# Tuning a nanobody against a DUF2513 protein

The target is a DUF2513 domain-containing protein from Marinococcus.

Target sequence: MVMERDMESIRKLLIDLKEQKPGFSLTSKNEETDYYMYLLTDGGLIEATRHKTLSKQVTSYHNIKITFAGHDFIDVAEDDNIWNKTQEKAMEKGWSMSNIPLTVLTDLLKTTLYQHLSND

Starting nanobody, numbered sequentially along the chain: QVQLQESGGGLEQPGGSLRLSCATSGVTSAIRVIGWYRQAPGKQRELVATFISGGLIYYADFVEGRFTISRDNAKNTVYLQMNGLRPEDTAVYYCHAKTYPPGSVKRSHYWGQGTQVTVSS

All structures and binding outcomes here are computed predictions, not measurements.

## Step 1: p.Leu56Ser/p.Lys98Arg

The pair p.Leu56Ser/p.Lys98Arg is computed to be strongly unfavorable, so the starting design remains the reference, the best design so far. There, binder Leu56 in CDR2 rests against target Leu26, Thr33, Met37 and Tyr61, while binder Lys98 in CDR3 forms salt bridges with target Asp16 and Glu19. The variant cannot be placed reliably. Serine may leave a largely nonpolar patch uncovered, or arginine may fit the acidic pair poorly.

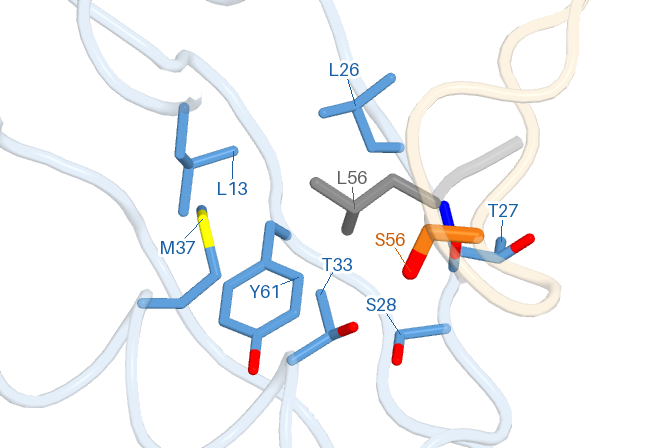
Binder p.Leu56Ser overlaid on the reference pose, with the old side chain gray, the new one orange, and target residues including Leu26 and Met37 blue. Dashes in these pictures mark polar contacts in a single prediction; the description keeps to bonds found in a majority of the models.

## Step 2: p.Arg32Asn/p.Tyr58Arg

Together, p.Arg32Asn/p.Tyr58Arg are computed to be strongly favorable and enter the reference. In CDR1, binder Arg32 gives up a salt bridge to target Asp16 and a hydrogen bond to the target Ser9 backbone, and asparagine only grazes the surface. Binder Arg58 keeps tyrosine's contacts with target Phe24 and Leu26 and adds a hydrogen bond to Gln20. New backbone hydrogen bonds from binder Ser53 and Gly54 suggest that CDR2 settles better.

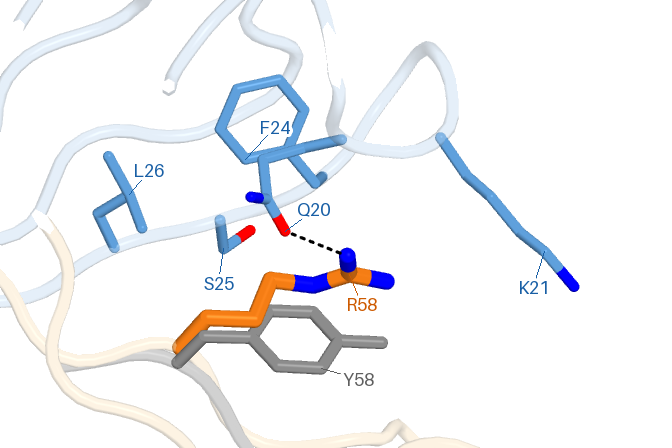
Binder p.Tyr58Arg beside target Gln20, Phe24 and Leu26.

## Step 3: p.Asn32Thr/p.Gly55Phe

The effect of p.Asn32Thr/p.Gly55Phe is computed to be strongly unfavorable. Binder Thr32 gains a hydrogen bond to target Asp16, and binder Phe55 meets target Asn30. However, the two backbone bonds gained in step 2 disappear, perhaps because the loop depends on glycine's flexibility.

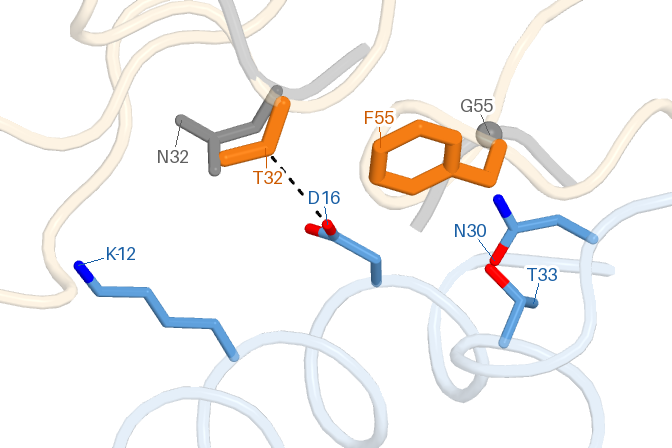
Binder p.Asn32Thr/p.Gly55Phe with target Asp16, Asn30 and Thr33.

## Step 4: p.Ile57Thr/p.Arg58Tyr

Introducing p.Ile57Thr/p.Arg58Tyr is computed to be unfavorable. Binder position 57 keeps its backbone hydrogen bond with target Thr27, which needs no particular side chain. Binder Tyr58 holds target Leu26 but lacks arginine's contacts with Gln20 and Phe24, a plausible source of the penalty.

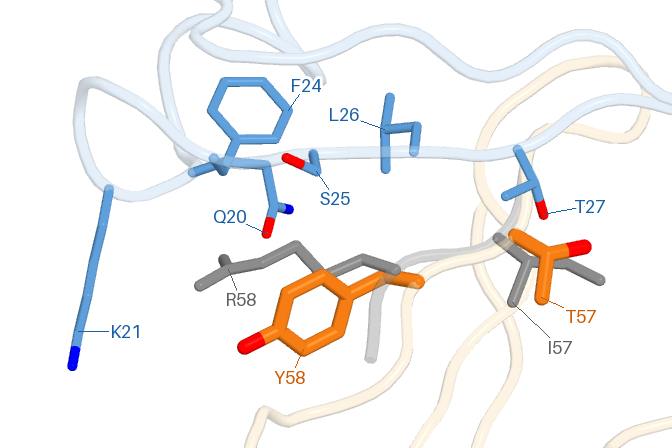
Binder p.Ile57Thr/p.Arg58Tyr near target Gln20, Phe24, Leu26 and Thr27.

## Step 5: p.Val33Gln/p.Pro101Gly

The combination p.Val33Gln/p.Pro101Gly is computed to be favorable and is carried forward. Binder Val33 brushes target Asp16, whereas the longer, polar glutamine also skims Glu19 and Gln20. Neighboring binder Asn32 gains a hydrogen bond to target Asp16. Binder position 101 makes no lasting contact in either form, so any contribution from glycine is probably indirect.

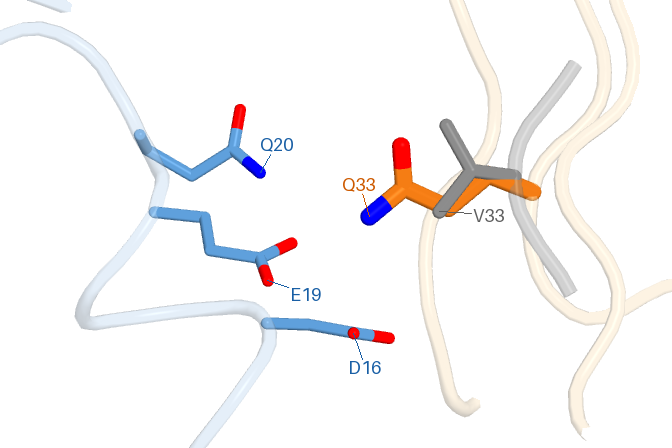
Binder p.Val33Gln facing target Asp16, Glu19 and Gln20.

## Step 6: p.Tyr100His/p.Ser104Arg

With p.Tyr100His/p.Ser104Arg, the result is computed to be strongly unfavorable. Binder His100 still lies against target Lys12 but lacks tyrosine's hydrogen bond to Asp16. Binder Arg104 trades serine's bond to target Asp80 for a salt bridge with Glu8. It also brings positive charge near target Lys12, which may offset that gain.

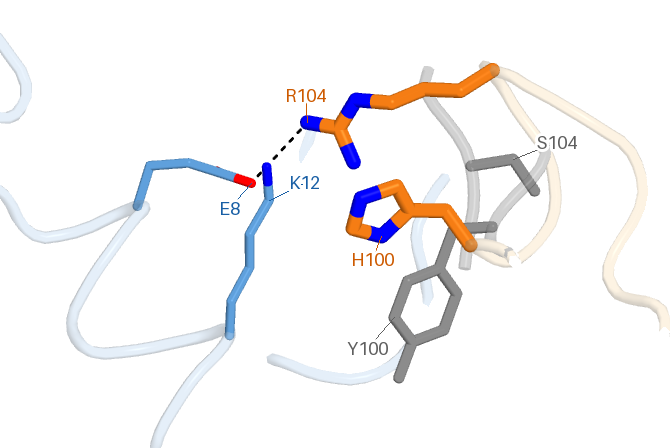
Binder p.Tyr100His/p.Ser104Arg near target Glu8 and Lys12, with the reference overlaid on the new pose.

## Step 7: p.Ser53Met/p.Arg107Glu

The mutations p.Ser53Met/p.Arg107Glu are computed to be favorable, and the reference adopts both. Binder Met53 abandons serine's hydrogen bonds to target Asp16 and spreads its flexible, nonpolar chain across Leu13, Thr33 and Tyr36. Binder Gln33 now hydrogen-bonds to target Asp16 and Glu19. These gains apparently outweigh the change at binder position 107, where salt bridges to target Glu19 and Glu78 give way to a like charge near Glu19.

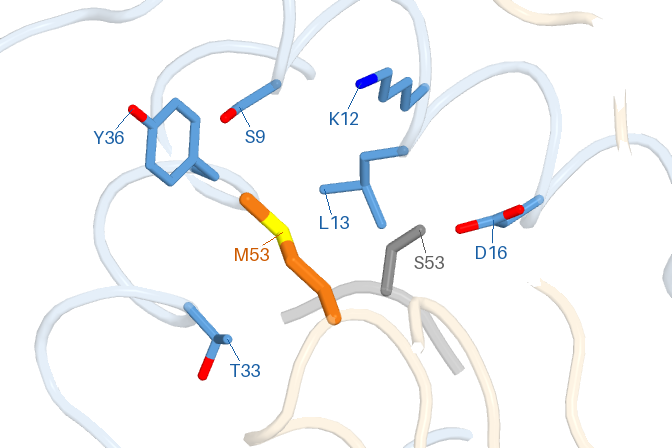
Binder p.Ser53Met among target Leu13, Asp16, Thr33 and Tyr36.

## Step 8: p.Tyr100Trp/p.Val105Tyr

Enlarging two CDR3 residues through p.Tyr100Trp/p.Val105Tyr is computed to be strongly unfavorable. Binder Trp100 reaches target Ile15 but loses the hydrogen bond to Asp16. Binder Val105 nestles among target Arg11, Ile15 and Glu78, whereas tyrosine rests on Asp80 without valine's backbone bond to it. The larger rings may not fit.

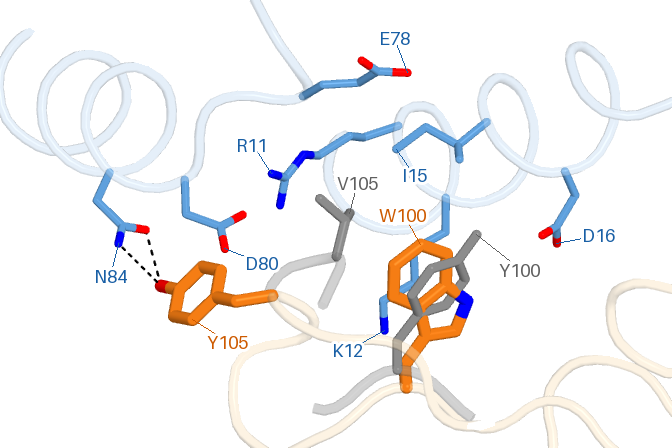
Binder p.Tyr100Trp/p.Val105Tyr with target Arg11, Lys12, Ile15 and Asp80.

## Step 9: p.Ser104Tyr/p.Val105Tyr

The double tyrosine variant p.Ser104Tyr/p.Val105Tyr is computed to be strongly unfavorable. Binder Tyr104 leans on target Asp80 instead of hydrogen-bonding to it, and binder Tyr105 keeps valine's contacts except for target Glu78. These modest losses, with gains elsewhere, do not fully explain the penalty.

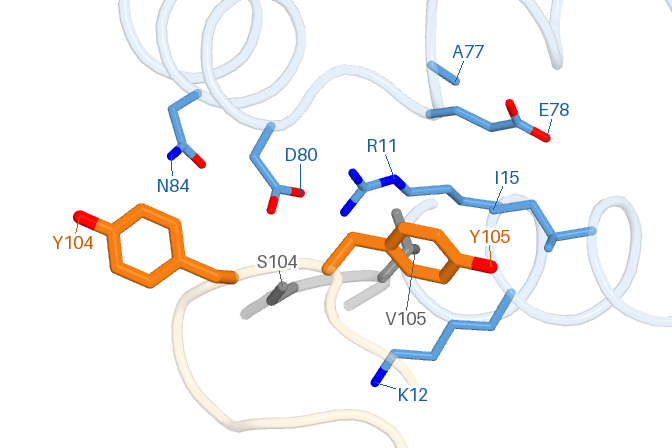
Binder p.Ser104Tyr/p.Val105Tyr beside target Arg11, Glu78 and Asp80.

## Step 10: p.Asn32Tyr/p.Gly101Asp

The change p.Asn32Tyr/p.Gly101Asp is computed to be strongly unfavorable. In the reference, binder Asn32 hydrogen-bonds to target Asp16 and binder Gly101 grazes target Lys12. No dependable arrangement emerges for the variant, so crowding by tyrosine and reduced loop flexibility are only possibilities.

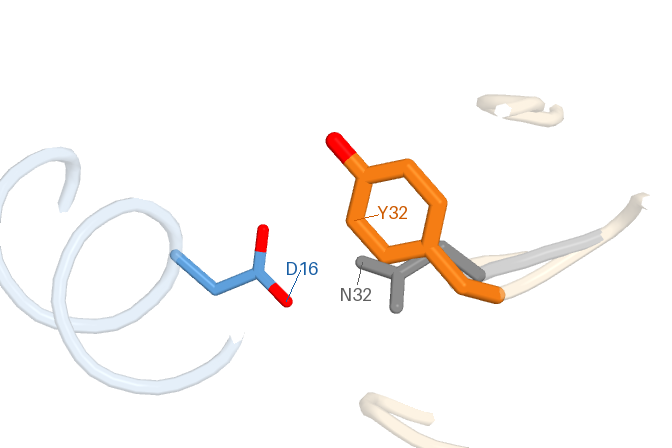
Binder p.Asn32Tyr near target Asp16, overlaid on the reference pose.

## Step 11: p.Pro102Phe/p.Val105Thr

The pair p.Pro102Phe/p.Val105Thr is computed to be about neutral, and the reference stands. Binder position 102 has no persistent contact before or after. Binder Thr105, shaped much like valine, stays against target Arg11 and Ile15 and adds hydrogen bonds to Asp80 and the Glu78 backbone. These may merely repay the cost of removing its hydroxyl from water.

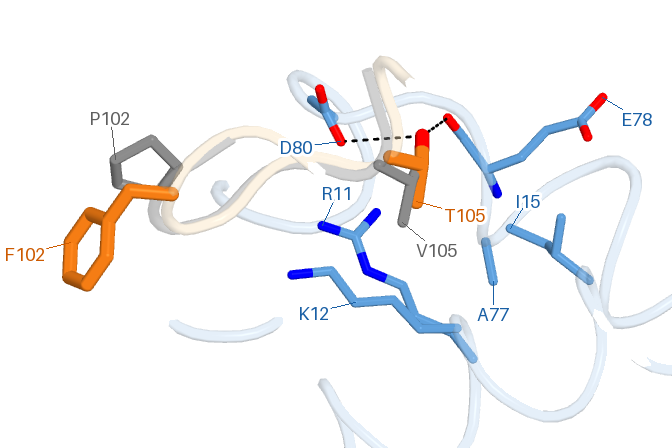
Binder p.Pro102Phe/p.Val105Thr with target Arg11, Ile15, Glu78 and Asp80.

## Step 12: p.Met53Ser/p.Arg58Tyr

Restoring two starting residues with p.Met53Ser/p.Arg58Tyr is computed to be unfavorable. Binder Ser53 touches target Leu13 but no longer reaches Thr33 or Tyr36. Binder Tyr58 again loses target Gln20 and Phe24. Either mutation could contribute.

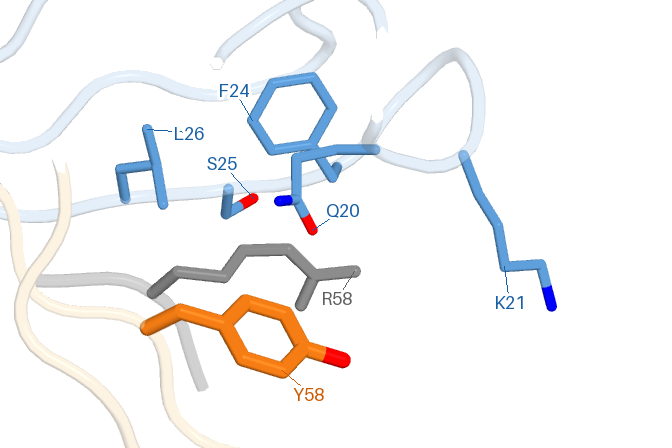
Binder p.Arg58Tyr beside target Gln20, Phe24 and Leu26.

## Step 13: p.Leu56Pro/p.Ile57Gly

In CDR2, p.Leu56Pro/p.Ile57Gly is computed to be strongly unfavorable, with no trustworthy model of the complex. In the reference, binder Leu56 covers target Leu13, Leu26, Thr33 and Met37, and binder Ile57 pairs its backbone with target Thr27. Rigid proline beside flexible glycine may distort this segment and undo both interactions.

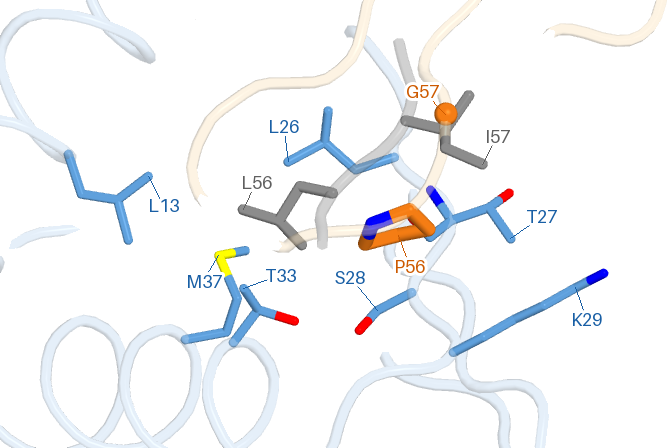
Binder p.Leu56Pro/p.Ile57Gly overlaid on the reference pose, near target Leu26, Thr27 and Met37.

## Step 14: p.Arg58Gly/p.Gly103Glu

The net effect of p.Arg58Gly/p.Gly103Glu is computed to be roughly neutral, and neither mutation is kept. Binder Gly58 loses arginine's hold on target Gln20, Phe24 and Leu26, while binder position 103 stays peripheral. Nearby residues may compensate: binder Leu47 and Ile52 now meet target Phe24, and binder Tyr59 pairs its backbone with target Ser25.

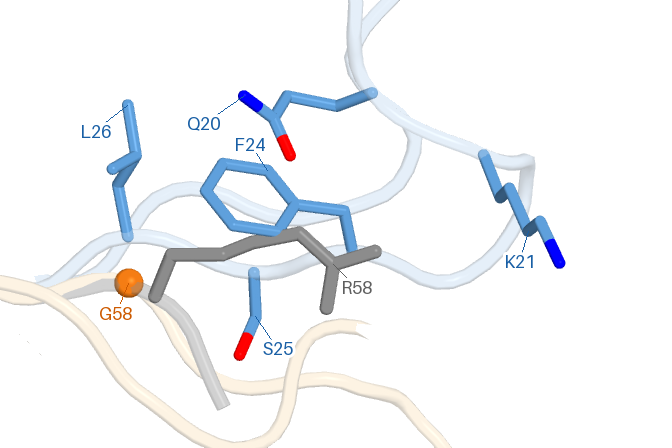
Binder p.Arg58Gly near target Gln20, Phe24, Ser25 and Leu26.

## Step 15: p.Leu56Phe/p.Ser104Asp

Combining p.Leu56Phe/p.Ser104Asp is computed to be essentially neutral, leaving the reference unchanged. Binder Phe56 covers the same patch as leucine, plus target Ser28. Binder Asp104 replaces a hydrogen bond to target Asp80 with a nearby like charge. The effects may cancel, or both may be small.

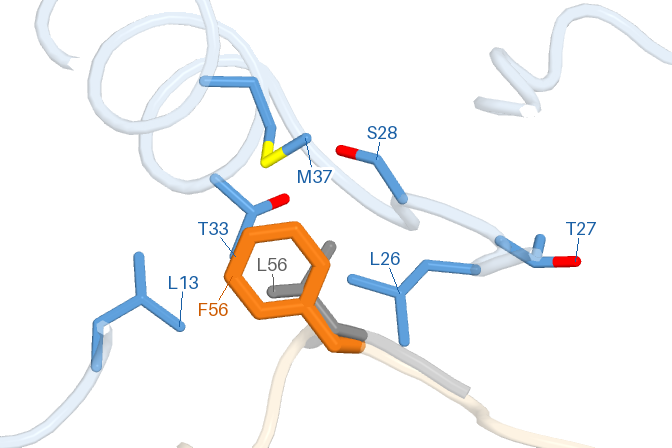
Binder p.Leu56Phe among target Leu13, Leu26, Ser28 and Met37.

## Step 16: p.Asn32Arg/p.Met53Leu

For p.Asn32Arg/p.Met53Leu, the outcome is computed to be strongly unfavorable. Binder Arg32 lies against target Lys12 and lacks asparagine's bond to Asp16. Binder Leu53 retains target Leu13 but loses Thr33 and Tyr36, suggesting that a branched chain cannot match methionine's reach.

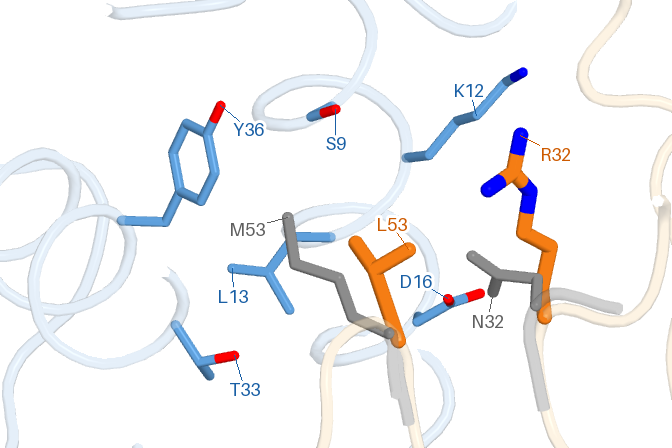
Binder p.Asn32Arg/p.Met53Leu with target Lys12, Leu13, Asp16 and Tyr36.

## Step 17: p.Gln33Tyr/p.Val105Asp

The variant p.Gln33Tyr/p.Val105Asp is computed to be strongly unfavorable, and its placement is uncertain. Tyrosine may disrupt the hydrogen bonds from binder Gln33 to target Asp16 and Glu19. Binder Asp105 would put negative charge where valine sits beside target Glu78 and Asp80, probably causing repulsion.

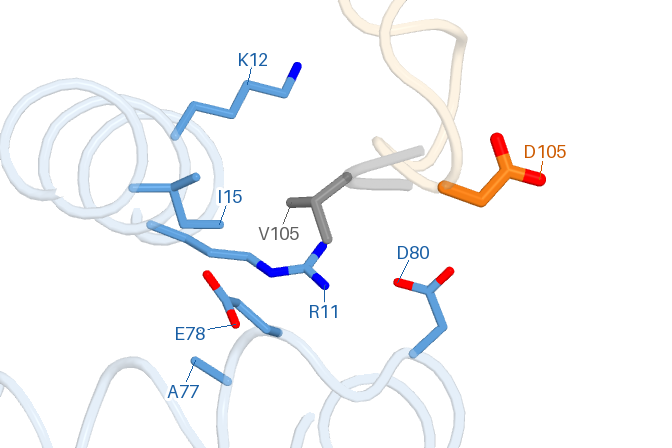
Binder p.Val105Asp overlaid on the reference pose, near target Arg11, Glu78 and Asp80.

## The resulting design

The best design comes from step 7, and its predicted binding is far better than that of the start. It carries p.Arg32Asn/p.Val33Gln/p.Ser53Met/p.Tyr58Arg/p.Pro101Gly/p.Arg107Glu.

Final sequence: QVQLQESGGGLEQPGGSLRLSCATSGVTSAINQIGWYRQAPGKQRELVATFIMGGLIRYADFVEGRFTISRDNAKNTVYLQMNGLRPEDTAVYYCHAKTYGPGSVKESHYWGQGTQVTVSS

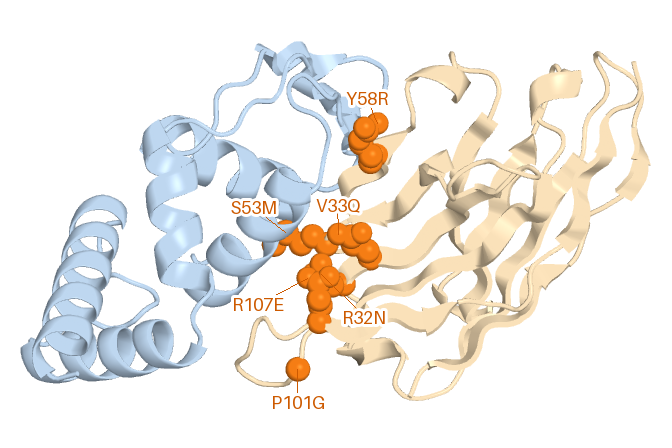
The final complex, with the target pale blue, the binder pale orange, and side chains that differ from the start as orange spheres.

## What the target wants

Because the mutations come in pairs, preferences at single positions are inferences. The predictions favor nonpolar coverage of target Leu13, Leu26, Thr33, Tyr36 and Met37, supplied by binder Met53 and leucine or phenylalanine at 56. Alongside, the backbone of binder position 57 pairs with target Thr27. Designs with arginine at binder position 58 fare better than those with tyrosine, although glycine appears tolerable.

Around target Asp16 and Glu19, the predictions favor hydrogen-bond donors and a positive charge: binder Asn32, Gln33, Tyr100 and Lys98. Against target Arg11 and Ile15, they favor a compact, branched valine or threonine at binder position 105.

On the binder, the predictions argue against bulky residues at 32 and 104, tyrosine or aspartate at 105, serine or proline at 56, and replacements for Tyr100 that lose its hydrogen bond.